Mutating a nanobody against an archaeal cyclophilin-like protein

The target was a cyclophilin TM1367-like domain-containing protein from unclassified Candidatus Bathyarchaeota.

Target sequence: MSLSRFKVLFEFENGVKVYGELSKIYAPNTVNKLINRLPLDGRVESKDGWLYFIIDHRLSPEKPRRTCEPGWIAYWPLGKAICLFYRSVSLSSPVNRIGDLSSGFEVLAEIPSGTRVRVRTV

Starting nanobody, numbered sequentially along the chain: QVQLQESGGGLVQPGGSLRLSCAASGFTFSERAMYWVRQAPEKGLEWVSTILSNGSQTYYADSVKGRFTVSRDNAKNTLYLQMNSLKPEDAAQYYCAKPPPGGGSLKDLYRGQGTQVTVSS

Predicted complex (target, then binder):
């Protein structure tokens, strides 16, 4: 029996930890491919309302969205990146929604660019 | 102009306590996460603790959990580190730090001149 939801942890080198859940209900092909590659590491690029980190994996658009909401976990095909949203954001290029962050994700606003991050299953 | 001034270091015996302070100016202190980092001789910079902007969440390196407590007083623009049960391996120059405007790794944090903590029997 295959799982459709996967609990994940984002660990930042400044000690911040943010939990989330990837879900095939949003983007089953993207989630399947990402789950098989965890853990993944990157460096944060902080933006206004969101942050991302580049991963070395090329994935296609899947149910793409340009308007993103607080608490989204997404994959960004153009940027080859995992994105975390803590406010509503409109993007010029679309993302695949792949999951949701747990409560307390507002702390993401305080993570500086260049911070190392790891995402893994828990 | 960003200024961070650490104080409160000194010489203590193993098991002793110290309270470090960091006076901050030149930026909106209450809107920024702040860090304590340390550097021992011939060692790299080591992250010690993080406190979020409103003080609601604190994070610690495993080596100091349960012994160190970070806090802040946003009305006084001051960051603190209470260090209890000090060990010889805690001896280091301690810095308070903030992220640079453009971002970067913990090695690129803006920090003050530091304050020396020496632990000797």
């Amino acid at each position: 029996m295959s799982l459709s939801r996967f609990k994940v942890l984002f660990e930042f080198e400044n000690g911040v930890k943010v939990y989330g859940e990837l879900s095939k209900i949003y983007a089953p092909n993207t989630v399947n491919k990402l789950i098989n590659r965890l853990p993944l590491d990157g460096r944060v690029e902080s933006k206004d309302g969101w942050l991302y980190f580049i991963i070395d994996h090329r994935l296609s658009p899947e149910k793409p969205r340009r308007t993103c909401e607080p608490g989204w976990i997404a994959y960004w095909p153009l940027g080859k990146a995992i994105c975390l949203f803590y406010r509503s954001v409109s993007l010029s290029s679309p993302v695949n929604r792949i999951g949701d962050l747990s409560s307390g994700f507002e702390v993401l606003a305080e993570i500086p660019s260049g911070t190392r991050v790891r995402v893994r299953t828990v | 102009q960003v200024q961070l001034q650490e104080s409160g270091g000194g010489l203590v015996q193993p098991g002793g306590s110290l309270r470090l302070s960091c006076a901050a100016s030149g930026f909106t202190f209450s809107e920024r996460a702040m860090y304590w980092v340390r550097q021992a001789p011939e060692k790299g910079l080591e992250w010690v603790s993080t406190i979020l902007s409103n003080g609601s969440q604190t994070y610690y390196a495993d080596s100091v959990k349960g012994r160190f407590t970070v806090s802040r007083d946003n009305a006084k623009n001051t960051l603190y580190l209470q260090m209890n049960s000090l060990k010889p391996e805690d001896a280091a120059q301690y810095y308070c730090a903030k992220p640079p405007p453009g971002g970067g790794s913990l090695k690129d944090l803006y920090r003050g001149q530091g304050t020396q903590v020496t632990v000797s029997s």

All structures and outcomes described here came from computed predictions of the interface, with no affinity measured.

1. The first round tried A33F in the binder's CDR1. The starting design could not be placed reliably on the target, so Ala33 had no assignable contacts. The variant was predicted to bind worse. Its placement was also uncertain, leaving no structural explanation.

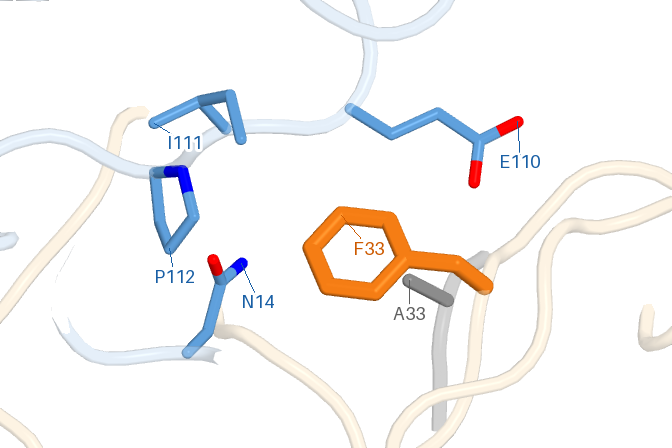
A33F, with the old side chain in gray, the new one in orange, and target residues Asn14, Glu110, Ile111 and Pro112 in blue. In every panel, a dashed line is a polar contact in that particular model; some don't hold up in repeat predictions, and the text doesn't count them.

2. Y59I replaced Tyr59 in CDR2, whose partners were likewise unknown, with a branched aliphatic residue. Computed binding went down relative to the starting design. No dependable binding mode emerged to show what losing the ring had done.

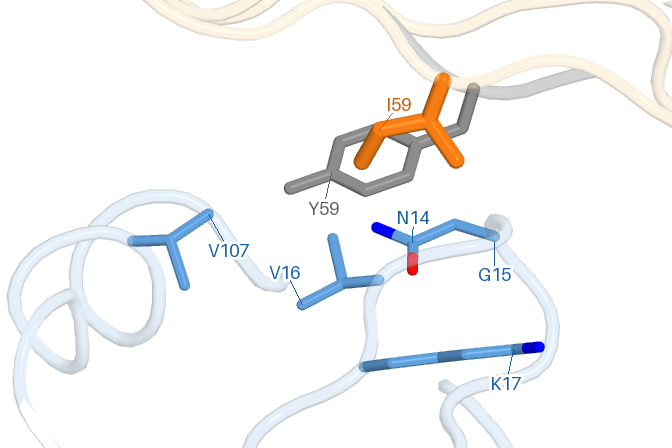
Y59I, shown with target residues Asn14 to Lys17 and Val107.

3. G103P/S105R/L106D put a rigid proline and two charges into CDR3, at positions with no established contacts. The combination was predicted to be damaging. The binder still had no clear placement, and the three effects could not be separated.

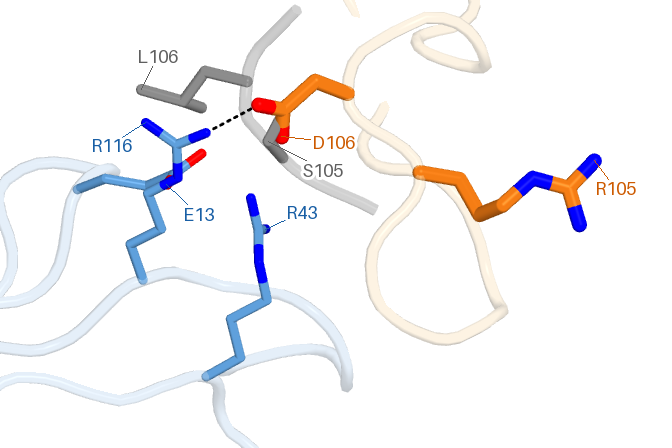
S105R/L106D with target Glu13, Arg43 and Arg116, the earlier binder overlaid on the variant's pose.

4. R32F exchanged Arg32 in CDR1, again without known partners, for an uncharged aromatic residue. This variant was predicted to bind worse than the start. Its position on the target was too uncertain to suggest why.

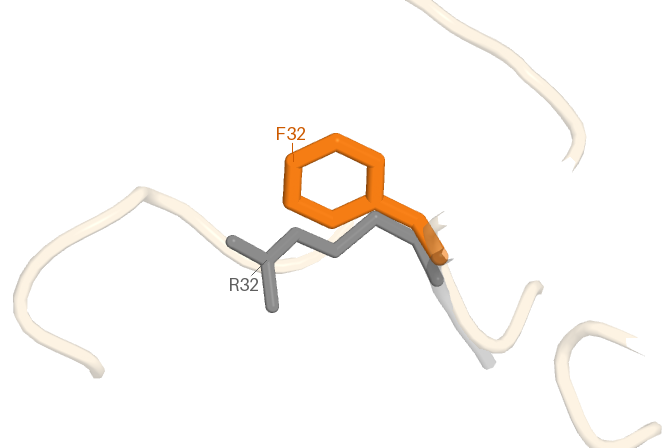
R32F, with no target residue near enough to be drawn.

5. S53H/P99F/S105K enlarged one CDR2 residue and two CDR3 residues, none with a defined contact. Computed binding fell. The model again offered no trustworthy interface to interpret, and the starting sequence remained the best design so far.

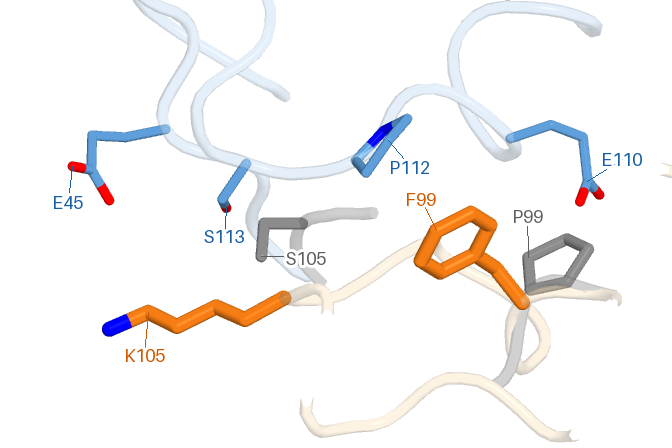
P99F/S105K with target Glu45, Glu110, Pro112 and Ser113, the earlier binder overlaid on the variant's pose.

6. A33L returned to Ala33, still without an assigned partner, and lengthened its side chain. The variant was predicted to bind far better and became the best design so far. The binder now took a well-defined position, with Leu33 resting against target Glu110 and Pro112. Leucine probably reached the proline ring and the nonpolar part of the glutamate, where alanine was too short and phenylalanine too bulky or rigid.

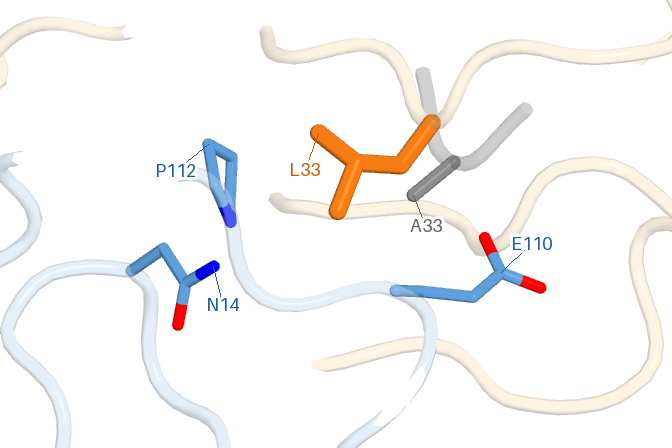
A33L, shown with target Asn14, Glu110 and Pro112.

7. R32K/N54D/P99V was made on the Leu33 design. Binder Arg32 and Asn54 had no persistent target contacts, while Pro99 lay against target Pro112. The set was predicted to be damaging and was dropped. Val99 still met Pro112 and the other two positions stayed unengaged, so the contacts did not explain the decline.

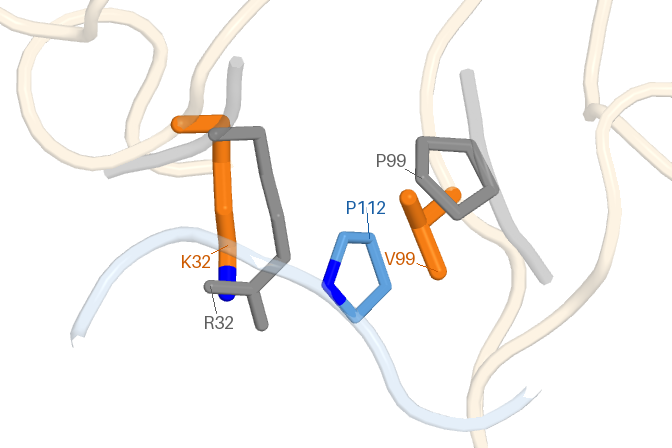
R32K/P99V, shown with target Pro112.

8. Y59W/G102R/G104F altered CDR2 and CDR3. Tyr59 had rested on target Gly15 and Val16, Gly102 had grazed target Ser113, and binder Gly104 had shared a backbone hydrogen bond with that serine. Computed binding went up, and all three mutations were carried forward. Trp59 kept the tyrosine's partners, reached target Lys17 and Val107, and hydrogen-bonded to the Lys17 backbone. Phe104 lay against target Glu13 and Asn14, whereas Arg102 made only glancing contacts. The binder also shifted: Gln57 gained a hydrogen bond to the backbone of target Gly104, and binder Gly103 took over the bond to Ser113. Leu33 and Pro99 lost their packing against target Pro112, as did Trp47 against target Asn14. The added aromatic surface plausibly outweighed these losses, though this round alone could credit no single mutation.

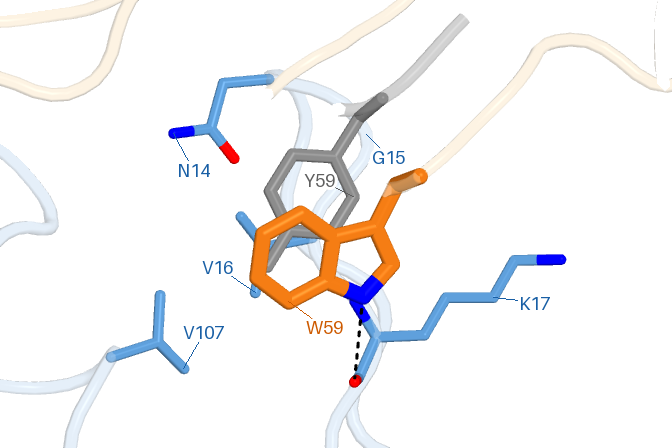
Y59W, shown with target residues Asn14 to Lys17 and Val107.

9. N54D/W59Y/F104G made the unengaged Asn54 acidic and reverted two residues: Trp59, which covered target Gly15 to Lys17 and Val107, and Phe104, which touched target Glu13 and Asn14. The result was predicted to bind far worse than the best design so far. The binder slid back toward its earlier contacts, with Tyr59 reaching only Gly15 and Val16 and Gln57 releasing target Gly104. Asp54 sat near target Glu110, so charge repulsion may have added to the cost of the lost aromatic packing.

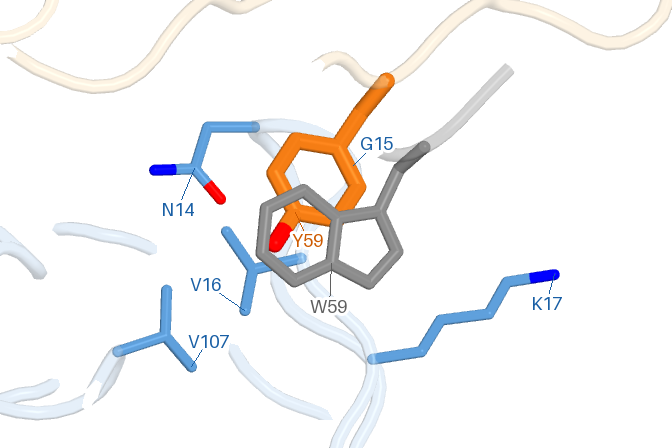
W59Y, shown with target residues Asn14 to Lys17 and Val107.

10. Y35Q/Q57A/W59D changed three hydrogen-bonding residues. Tyr35 had bonded to target Asn14, Gln57 to target Glu106 and the target Gly104 backbone, and Trp59 to the target Lys17 backbone. Computed binding dropped sharply. The binder could no longer be placed reliably, probably because several anchors had gone at once.

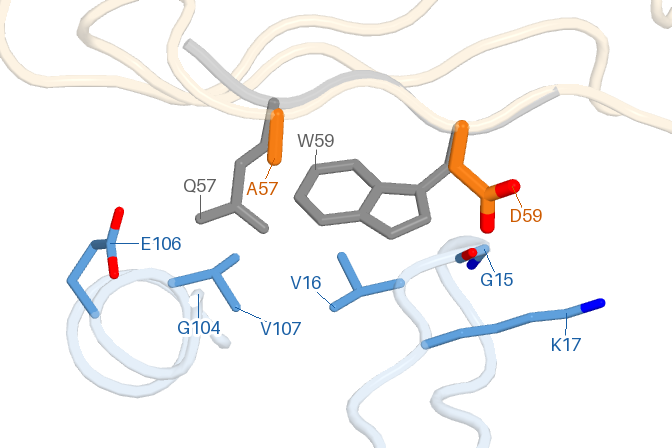
Q57A/W59D overlaid on the earlier pose, with target Gly15 to Lys17, Gly104, Glu106 and Val107.

11. L33F/W59Y/F104G enlarged Leu33, which met target Glu110 through packing and a backbone hydrogen bond. It also removed Trp59 from beside target Lys17 and Val107, and Phe104 from beside target Glu13 and Asn14. These mutations were predicted to be severely damaging, and no clear binding mode survived. Since the same two reversions had left a defined interface in round 9, a poor fit of Phe33 may have contributed.

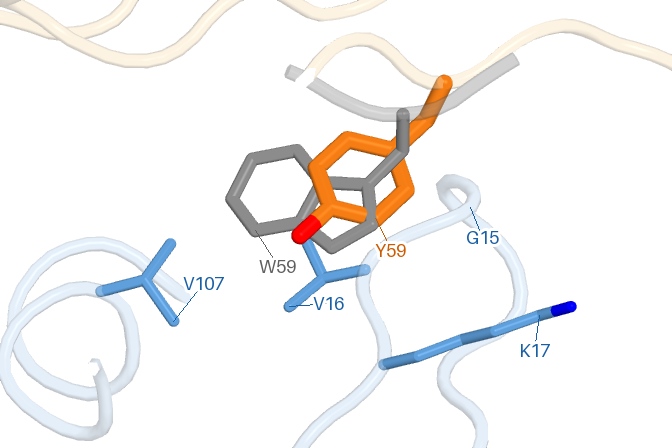
W59Y, shown with target Gly15, Val16, Lys17 and Val107.

12. T50E/W59Y/R102S replaced Thr50, which hydrogen-bonded to the backbone of target Asn14, along with Trp59 on the adjoining target strand and the loosely engaged Arg102. Computed binding went down steeply. The binder adopted a different pose, with Glu50 forming salt bridges to target Arg43 and Arg116, Tyr59 leaning on Arg43, and Ser102 bonding to target Glu11. The new charge pairs apparently could not make up for the interface left behind.

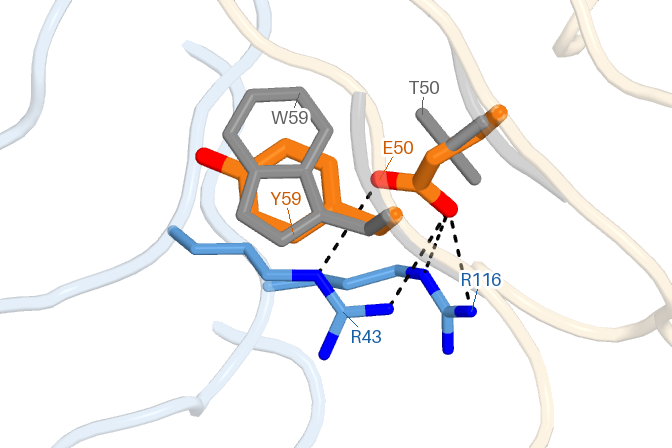
T50E/W59Y with target Arg43 and Arg116, the earlier binder overlaid on the variant's pose.

13. Q57H/P99Y/G103N changed Gln57, bonded to target Gly104 and Glu106; Pro99, which now only brushed target Pro112; and Gly103, bonded to the target Ser113 backbone. The variant was predicted to bind much worse. His57 touched target Val107 but made neither of the glutamine's hydrogen bonds, and Tyr99 and Asn103 found no lasting partners. Losing polar contacts in two loops was a likely cause.

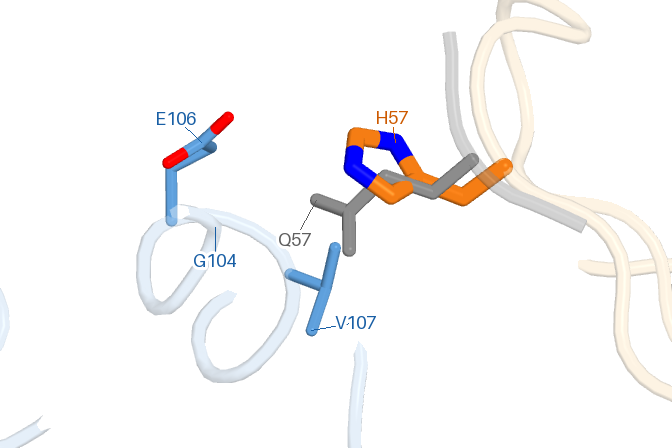
Q57H, shown with target Gly104, Glu106 and Val107.

14. R32N/Y35W/W59R replaced Arg32, in faint contact with target Glu110; Tyr35, bonded to target Asn14; and Trp59, spread over target Gly15 to Lys17 and Val107. The trio was predicted to be highly damaging. The binder's position became uncertain, so any explanation was tentative: Trp35 may have crowded Asn14, and Arg59 may have been repelled by Lys17.

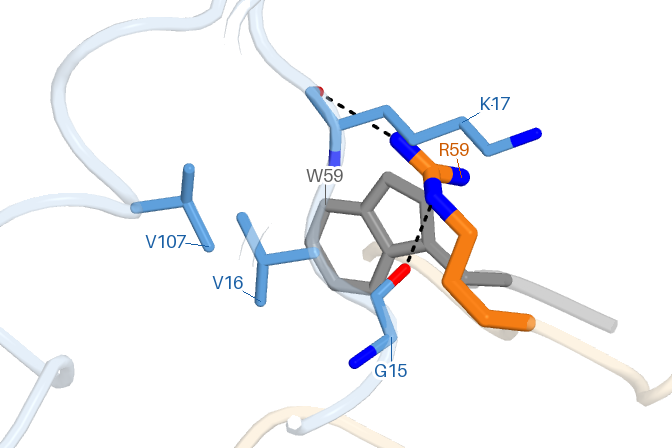
W59R, shown with target Gly15, Val16, Lys17 and Val107.

15. G103S added a small side chain to Gly103, whose backbone was hydrogen-bonded to that of target Ser113. Computed binding fell a long way. Ser103 lost the bond and only skimmed Ser113. Glycine can adopt backbone angles and fit spaces that other residues cannot, and the loop probably needed that freedom to make the bond. Asn103 had lost it too, in round 13.

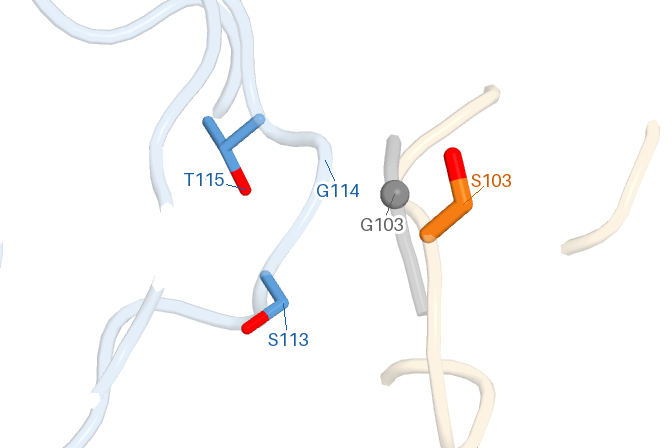
G103S, shown with target Ser113, Gly114 and Thr115.

16. R32K swapped one positive residue for another where Arg32 lightly touched target Glu110. The mutation was predicted to be tolerated, with binding essentially unchanged, and the best design so far kept its arginine. Lys32 made the same marginal contact, which suggested that the shape of the charged group mattered little here.

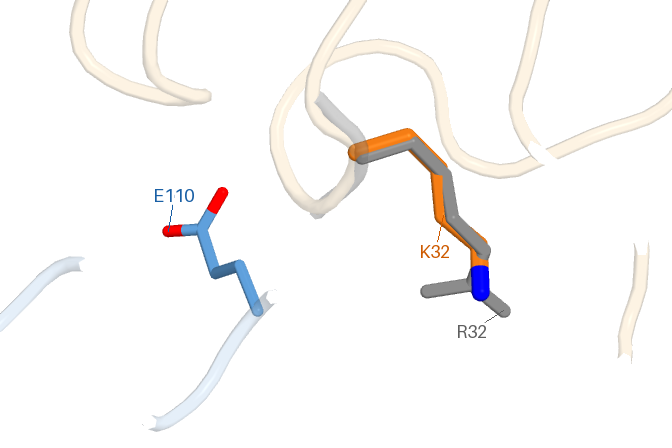
R32K, shown with target Glu110.

17. W59Y, this time alone, replaced the tryptophan that covered target Gly15, Val16, Lys17 and Val107. The variant was predicted to bind far worse. Tyr59 kept only Gly15 and Val16, and a regained contact between binder Trp47 and target Asn14 did not compensate. This round isolated the value of Trp59, which likely came from an indole wide enough to reach Val107 while donating a hydrogen bond to the Lys17 backbone.

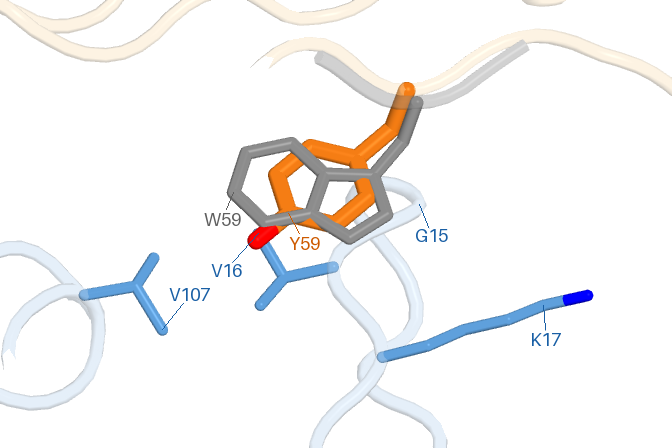
W59Y beside target Gly15, Val16, Lys17 and Val107.

18. P99G removed the ring of Pro99, a CDR3 residue in slight contact with target Pro112. The mutation was predicted to be advantageous and was kept. Gly99 had no persistent target contact, so direct interactions did not explain the gain. Glycine may have let the loop settle more comfortably. Phenylalanine, valine and tyrosine would not have offered that freedom, although they had been tried here only alongside other mutations.

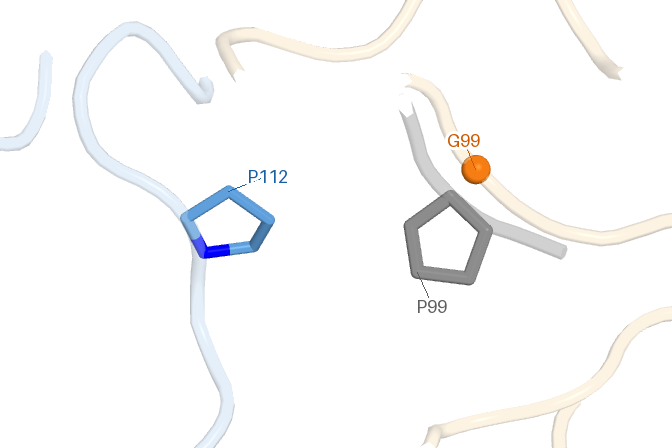
P99G, shown with target Pro112.

The best design overall carried A33L/Y59W/P99G/G102R/G104F. It was predicted to bind far better than the start, through a confidently modelled interface.

Final sequence: QVQLQESGGGLVQPGGSLRLSCAASGFTFSERLMYWVRQAPEKGLEWVSTILSNGSQTWYADSVKGRFTVSRDNAKNTLYLQMNSLKPEDAAQYYCAKGPPRGFSLKDLYRGQGTQVTVSS

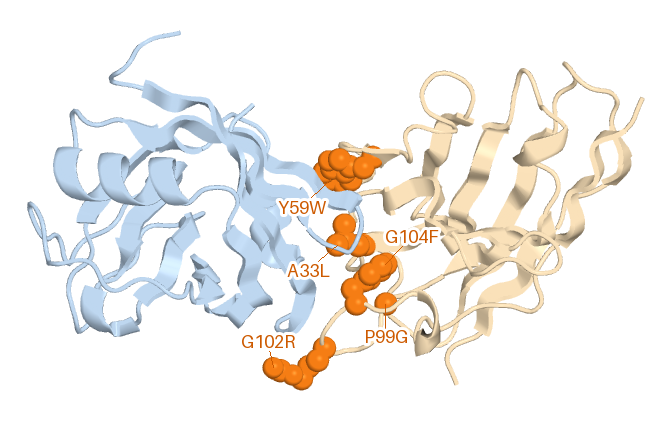
The final complex, with the target in pale blue, the binder in pale orange and the side chains that differ from the start as orange spheres.

Against this target, the predictions favored a binder that engaged both the Glu13 to Lys17 stretch and the Gly104 to Ser113 region. The clearest preferences in the binder were tryptophan at 59 to bridge the two, medium-sized aliphatic leucine at 33 against target Glu110, glycine at 103 for the backbone bond to target Ser113, and glycine at 99, perhaps for flexibility. Along the first stretch, binder Tyr35 and Thr50 hydrogen-bonded to Asn14, Trp47 met Gly15, and aromatic Phe104 covered Glu13 and Asn14. Along the second, binder Leu52 lay against Val107 and Glu110, polar Ser53 bonded to Glu110, and Gln57 bonded to target Gly104 and Glu106. These supporting residues, like Arg102, were never tested singly.

The predictions argued against a smaller ring at 59, an aromatic residue at 33 and even a small side chain at 103. Less directly, they discouraged removing the hydrogen bonds at 35, 50 and 57 or placing an acid near target Glu110. One like-charge pair, binder Lys65 near target Lys17, remained in the final model and went untested.